The target is a HipA N-terminal subdomain 1 domain-containing protein from Bacteroidota.

Target sequence: MINYLKQLFSKSEEPHADVEVLLPKGENATFELRVDKLVIGTLHCENGVWEFKYTEDFKKNGGNYNHIAGFSNLNKVYTNDSLWPFFQTRIPGLKQPAVKEILKKEHINESNELELLKRFGKKTISNPYELELV

Starting minibinder sequence: DPIVDRLTKKVIYYYPRIPKNNAKKRRITASKLLDALFELERELGKLPNGEERDELMLLTLKMIIFGKKKKYEPN

Folding the sequences together gives this model.
Amino acid sequence: MINYLKQLFSKSEEPHADVEVLLPKGENATFELRVDKLVIGTLHCENGVWEFKYTEDFKKNGGNYNHIAGFSNLNKVYTNDSLWPFFQTRIPGLKQPAVKEILKKEHINESNELELLKRFGKKTISNPYELELV
Amino acid sequence: DPIVDRLTKKVIYYYPRIPKNNAKKRRITASKLLDALFELERELGKLPNGEERDELMLLTLKMIIFGKKKKYEPN
């Protein structure tokens, strides 16, 4: 089942994108990924690189919690030039008229991955995790 | 998991049926696909960690991202 879906999805041709979204090299920020009162991990950006790692509290007390999708190793510090899928899904489609109006009114750079995450990333309808700027 | 299997089949059904030449119908079908993908993410989130479950979750997230980018664009 999953292999068929992988094959079906991998054969898709990507349309041309009007705007590439990226993490500017000068940006520095830290978010906490939370569920209820538990801080699961930190998402940090610096020098054009995102970093995600689990907190010591989650490592000690998270035995009955699922790992975050894409982050199966509790002791690894994950790095990437762009947001991983778990975080990227929190940013809405930028071509939606309502989203374009927000970007214009609030002077948000639609090419800036950090600004988009700050504005849209705190909550999502599909999981209970909140991403709080600290 | 029978709920996850049903939702995966919905995704397999809708994904290749997104119209290329009608922006309104494309938006409607893409919305149905995204709804199924969000529900799949929620139901996968209820299952314990596992290699196949985690792999399907990551694929689901990637498909959500792809769908958001293509929801309003004709091909």

All structures and binding effects described here are computational predictions, not measurements.

Round 1 applies E41W to helix 2 of the binder, where the glutamate hydrogen-bonds to target S126 and N127. The edit is predicted to weaken binding. W41 lies against target A69, F86, S126 and N127, but its hydrogen bonding is limited to the S126 backbone, and binder N49 loses a backbone bond to target N66. The added bulk probably does not repay the lost polar contacts. The starting design remains the running best.

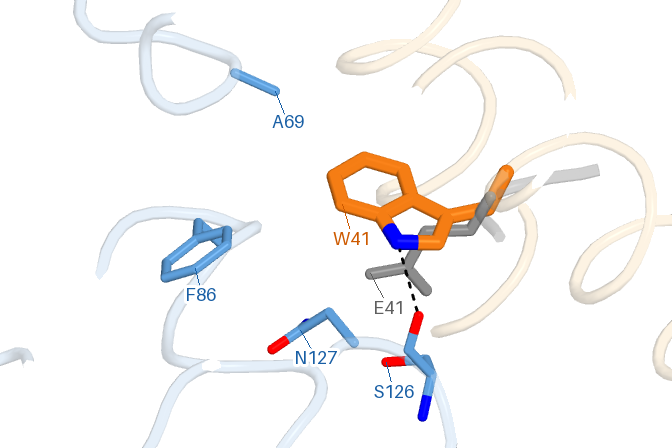
E41W beside target A69, F86, S126 and N127, with the old side chain gray, the new one orange and target residues blue. Only one of the repeated predictions is pictured each time, with dashes for its possible hydrogen bonds; the discussion ignores those that don't recur across predictions.

Round 2 makes P48M in the binder loop between helices 2 and 3, where the proline only grazes target N66. Predicted binding is far worse than that of the running best, and the edit is dropped. The variant cannot be placed reliably on the target. Proline restricts the backbone, so it may hold the flanking L47 and N49 in position to hydrogen-bond with target N66.

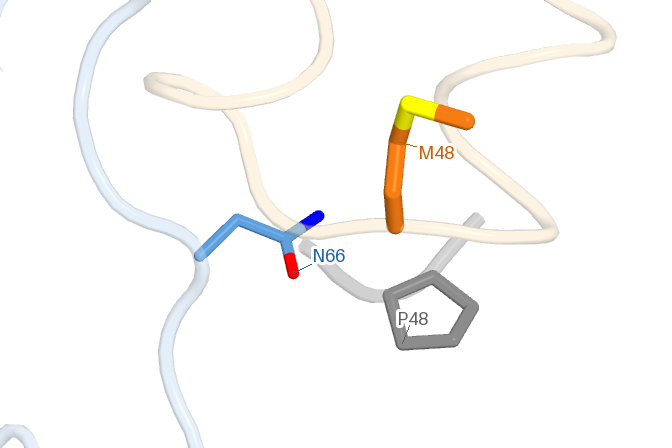
P48M near target N66, with the variant overlaid on the earlier pose.

In round 3 the binder is changed by E52Q, at a helix 3 position in slight contact with target I2. No net effect on binding is predicted. Q52 is just as peripheral, which suggests that the charge matters little here. E52 stays.

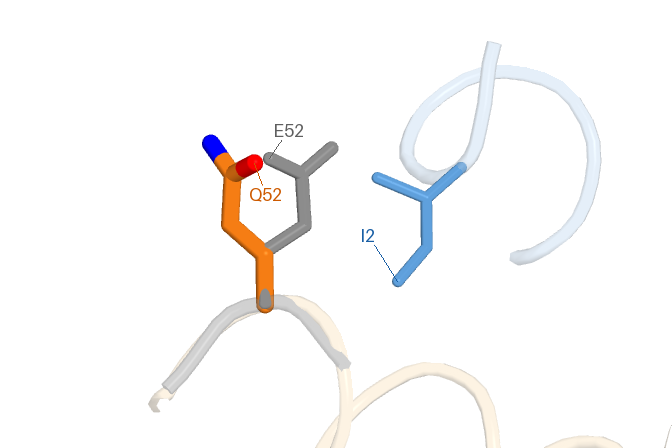
E52Q beside target I2.

Round 4 combines R53M, L56V and F66Q in helix 3. Binder R53 brushes target N66, L56 rests on target I2, and F66 rests on target F9. Together the edits are predicted to weaken binding sharply, and none is kept. No dependable complex emerges. Shrinking one hydrophobic contact and making another polar could loosen the hold on the target's N-terminal helix, but the individual effects cannot be separated.

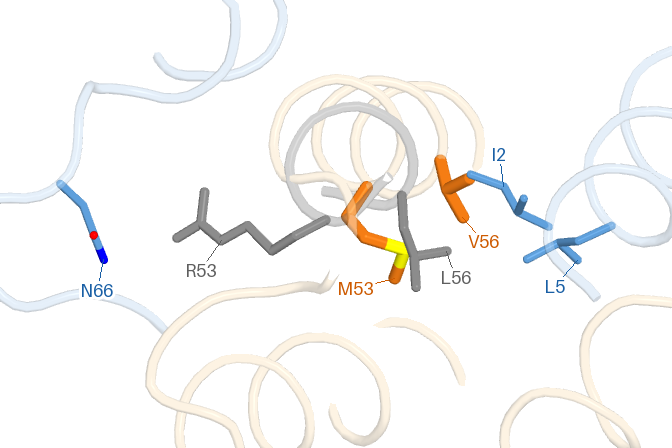
L56V and R53M near target I2, L5 and N66, with the variant overlaid on the earlier pose.

Round 5 introduces M63D in helix 3, where the methionine sits against target L5 and F9. Binding is computed to be far worse than that of the running best, so M63 stays. The binder's position becomes uncertain. A likely cause is the cost of burying a short, charged side chain against hydrophobic residues that cannot replace its bonds to water.

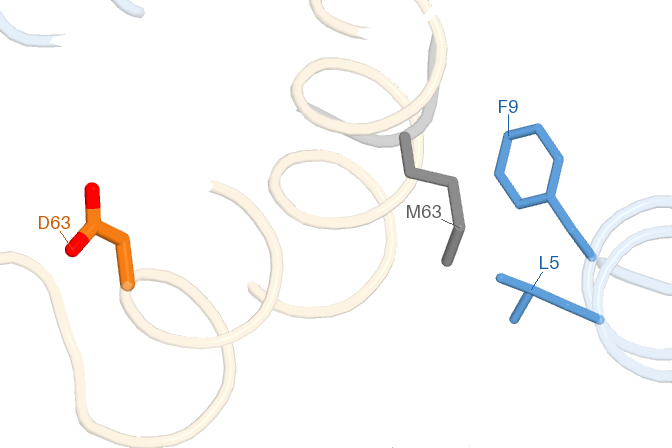
M63D near target L5 and F9, with the variant overlaid on the earlier pose.

Round 6 changes the binder by L59I, at a helix 3 site touching target L5, K6 and F9. The prediction is essentially no effect on binding. I59 keeps L5 and K6 but misses F9, while binder R42 and R53 gain hydrogen bonds to the target backbone at I125 and H67, respectively. An aliphatic side chain of the same size appears adequate. The edit is not carried forward.

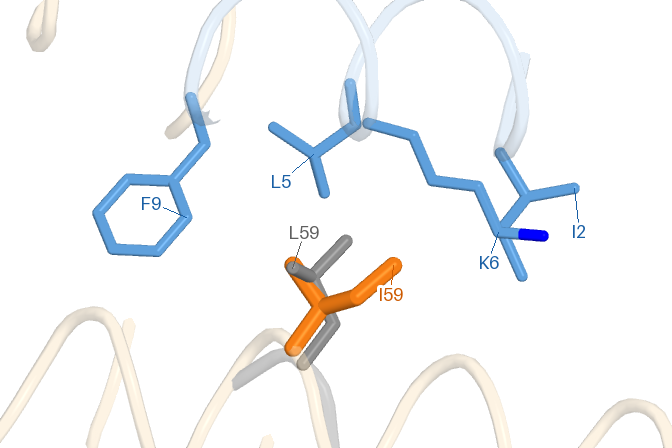
L59I among target I2, L5, K6 and F9.

Round 7 makes E73S in the binder's C-terminal loop, which has no persistent target contact at this position. The edit leaves predicted binding about unchanged. The serine also stays clear of the target, which probably accounts for the result. E73 is retained.

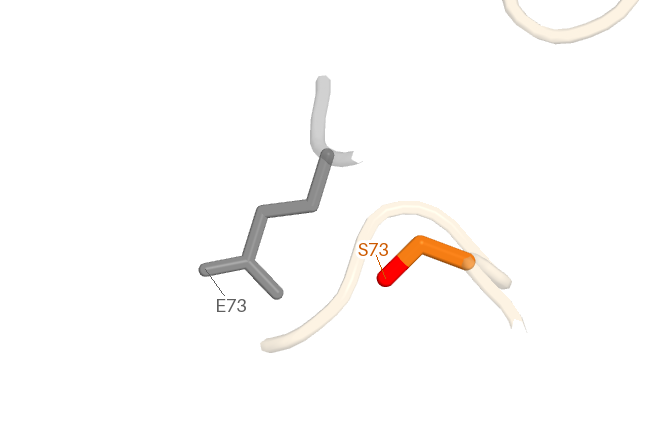
E73S, with the old binder overlaid on the new pose and no target residue near enough to draw.

Round 8 applies F38W to helix 2, where the phenylalanine leans on target I125 and S126. Modelled binding is on par with that of the running best. W38 keeps the contact with I125 but not S126, so either aromatic ring seems able to cover the isoleucine. F38 stays.

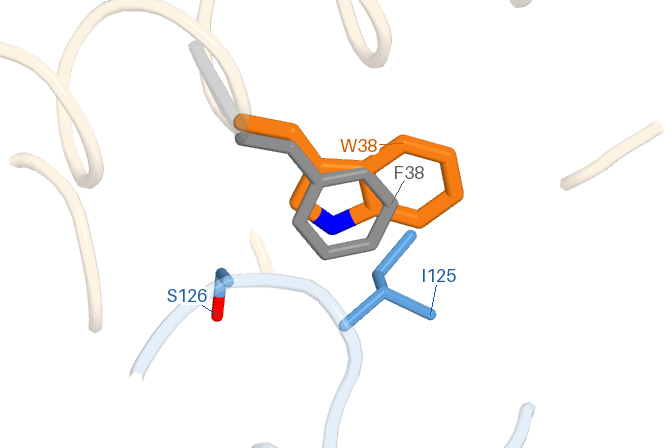
F38W beside target I125 and S126.

In round 9 the binder is changed by E55Q. This helix 3 glutamate touches target I2 and forms a salt bridge with target K6. No net effect on binding is expected, and the edit is set aside. Q55 loses the I2 contact but hydrogen-bonds to K6, suggesting that a neutral polar partner serves the lysine about as well as a charged one.

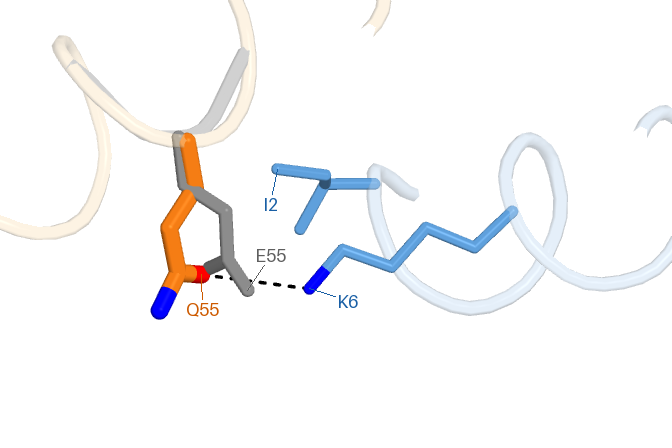
E55Q beside target I2 and K6.

Round 10 combines P48K, L59Y and E73L. Binder P48 skims target N66, L59 contacts target L5, K6 and F9, and E73 has no lasting partner. The set greatly weakens predicted binding and is discarded. No reliable binding arrangement is found. Losing the proline could be enough, as in round 2, and tyrosine may crowd a site that accepts leucine or isoleucine, but this round isolates neither effect.

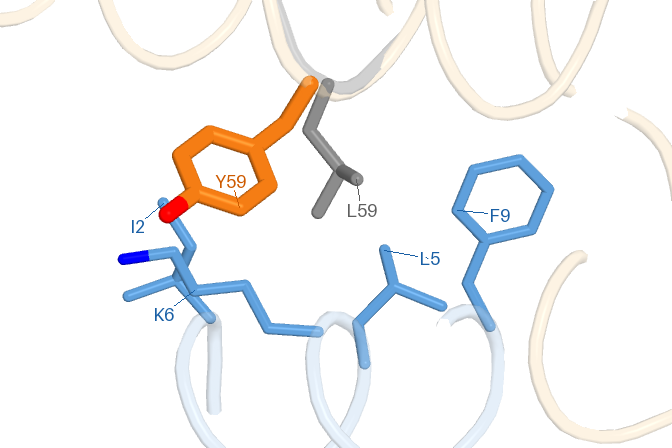
L59Y near target I2, L5, K6 and F9, with the variant overlaid on the earlier pose.

Round 11 places T8P in helix 1, where the threonine touches target M1. Predicted binding is worse than that of the running best, and T8 stays. P8 makes no stable contact and the binder shifts, with its K9 and I12 leaving target M1 and its V11 leaving target L5. Proline lacks the backbone amide hydrogen that a helix needs, so it probably distorts this contact surface.

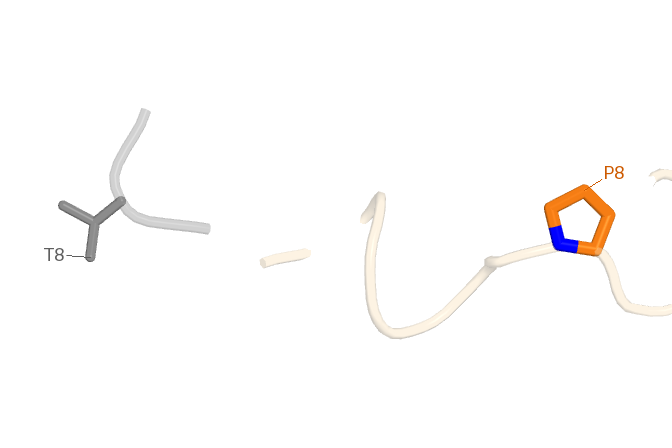
T8P, with the old binder overlaid on the new pose and no target residue near enough to draw.

Round 12 changes the binder by L47E, I64M and F66H. The backbone of loop residue L47 hydrogen-bonds to target N66, while I64 and F66 in helix 3 meet target T89 and F9, respectively. A large impairment of binding is predicted, and the edits are dropped. The modelled complex is too uncertain to read contacts from. As in round 4, a more polar residue faces target F9, although either accompanying edit could be responsible.

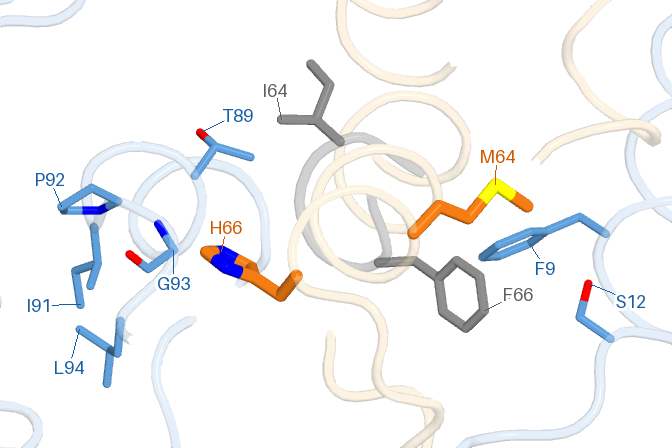
F66H and I64M near target F9, S12, T89 and I91, with the variant overlaid on the earlier pose.

Round 13 makes I65W in helix 3, where the isoleucine lies against target P85, Q88 and T89. The edit is predicted to strengthen binding, and the variant becomes the running best. W65 gives up P85 and T89 but hydrogen-bonds to Q88 and reaches I91, while binder Y72 settles against target K95 and P97. The indole's longer reach and its hydrogen-bond donor plausibly suit this partly polar patch.

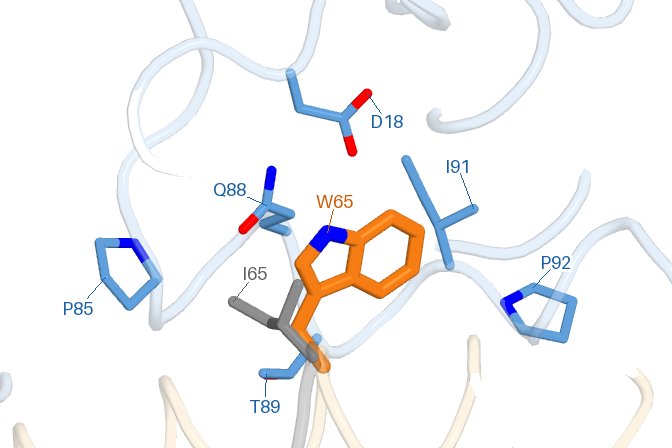
I65W beside target P85, Q88, T89 and I91.

Round 14 adds L61Y to the W65 design, at a helix 3 site facing target P85, F86 and T89. Computed binding is on par with that of the running best. Y61 keeps the same partners, while binder W65 loses target I91. The site seems to have room for a ring without rewarding it, and L61 stays.

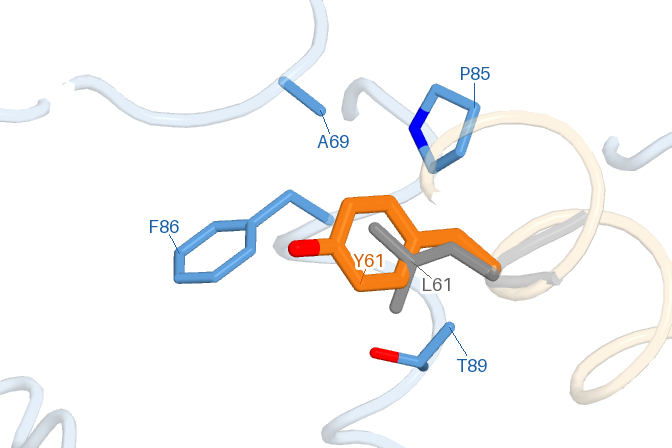
L61Y beside target A69, P85, F86 and T89.

In round 15 the binder is changed by P16K, W65I and F66W. P16 in helix 1 touches target L8, W65 engages target Q88 and I91, and F66 lies on target F9. The predicted result is enhanced binding, making this the running best. K16 keeps L8 and adds a hydrogen bond to target Y4, W66 extends from F9 to target S12, and the restored I65 regains its original partners. The new hydrogen bond and the broader ring may both help, but neither is tested alone.

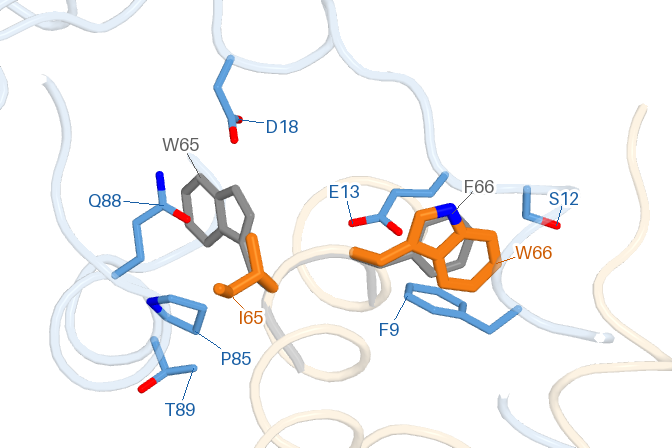
W65I and F66W near target F9, S12, P85, Q88 and T89.

Round 16 applies K69N to the design carrying K16 and W66. This helix 3 lysine makes only glancing contact with target D18. The edit leaves predicted binding much the same and is not kept. N69 lightly brushes target G93, L94 and K95, and binder W66 loses target S12. Neither side chain at position 69 appears to contribute much.

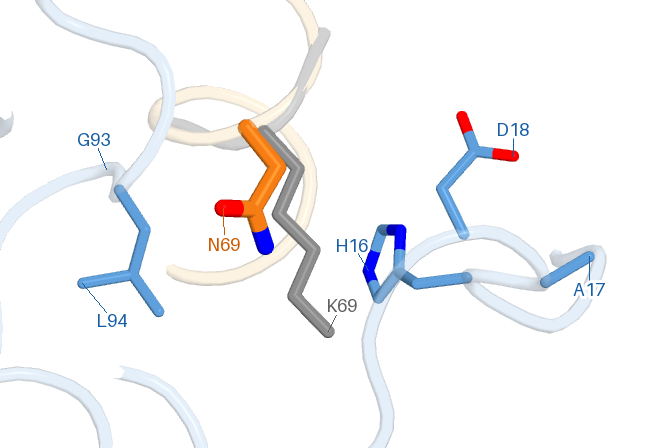
K69N near target D18, G93 and L94.

Round 17 combines R42Q, M63I and Y72H. Binder R42 touches target S126, M63 meets target L5 and F9, and Y72 lies along target K95, Q96 and P97. Predicted binding matches that of the running best, which stays in place. Q42 adds a hydrogen bond to the target I125 backbone, H72 loses P97, and I63 retains L5 and F9. Isoleucine probably preserves the hydrophobic fit, although gains and losses among the edits could cancel.

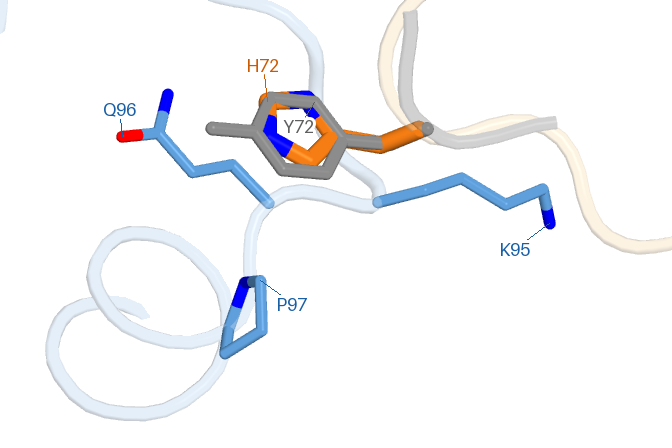
Y72H beside target K95, Q96 and P97.

Round 18 changes the binder by M63Q, again at the position facing target L5 and F9. Binding is predicted to be severely impaired, and M63 is retained. Q63 touches only F9, and binder V11 and L59 also lose target L5, though binder T8 gains it. Glutamine is uncharged and close to methionine in size, so together with M63D and M63I this result points to polarity as the problem.

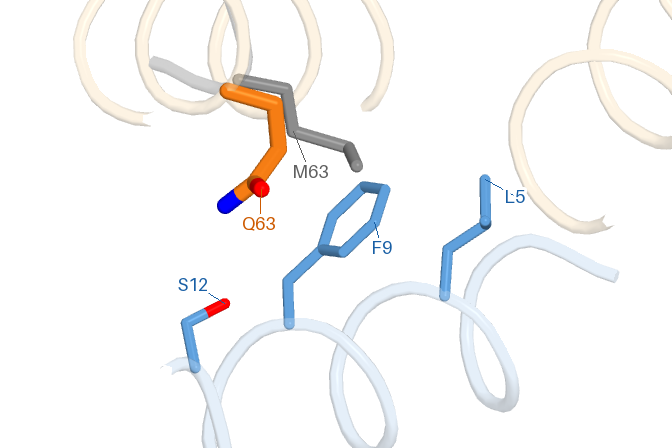
M63Q beside target L5, F9 and S12.

Round 19 makes K9L in helix 1, where the lysine rests against target M1. The edit leaves modelled binding about unchanged. L9 keeps that contact, and target M1 exchanges binder I12 for binder D5. The lysine's aliphatic stem probably already supplies enough nonpolar surface, and K9 stays.

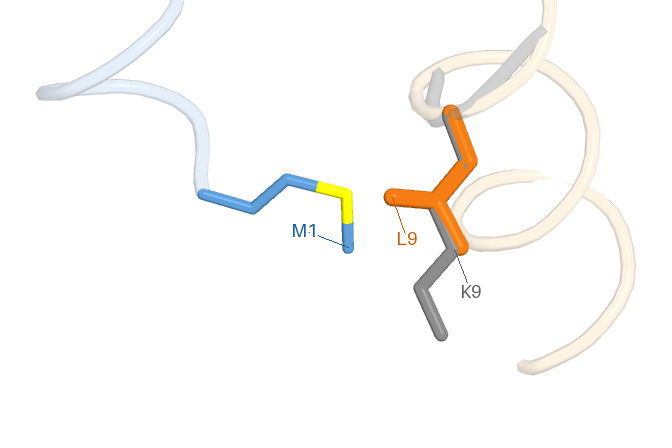
K9L beside target M1.

The overall best is the round 15 design, which differs from the start only by P16K and F66W. Its complex is modelled with confidence, and its predicted binding is far better than that of the starting design.

Final sequence: DPIVDRLTKKVIYYYKRIPKNNAKKRRITASKLLDALFELERELGKLPNGEERDELMLLTLKMIIWGKKKKYEPN

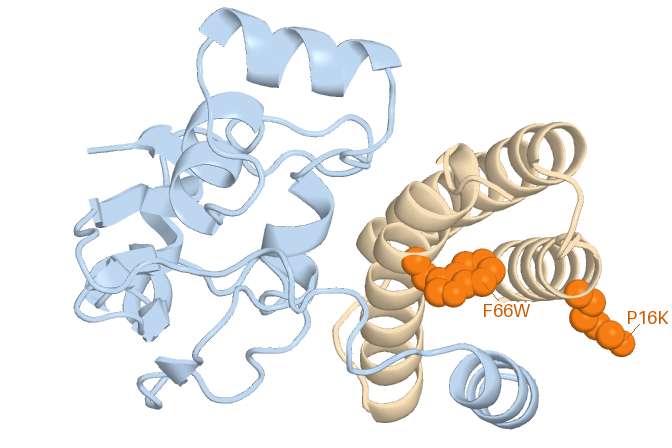
The final complex, with the target pale blue, the binder pale orange and the side chains that differ from the start as orange spheres.

The predictions favor a hydrophobic binder face against the target's N-terminal helix, especially L5 and F9. Binder position 63 needs a nonpolar side chain, methionine or probably isoleucine, and position 59 accepts leucine or isoleucine. A large aromatic residue appears to suit position 66. Binder V11, I12 and Y15 complete this face from helix 1, with K16 offering a hydrogen bond to target Y4.

Binder L58, L61, I64 and I65 cover the target patch from P85 to T89, where aromatic rings are tolerated at position 61 and can help at 65. Polar contacts come from binder E41 to target S126 and N127, and from the loop around binder P48 to target N66 and H67. Binder positions 9, 52, 55, 69 and 73 tolerate at least one substitution without a predicted gain.

The predictions argue against a polar or charged residue at binder position 63, proline at position 8, tryptophan in place of E41, and replacing P48 despite its slight direct contact. Polar residues at position 66 and tyrosine at position 59 are also suspect, although they appear only alongside other edits.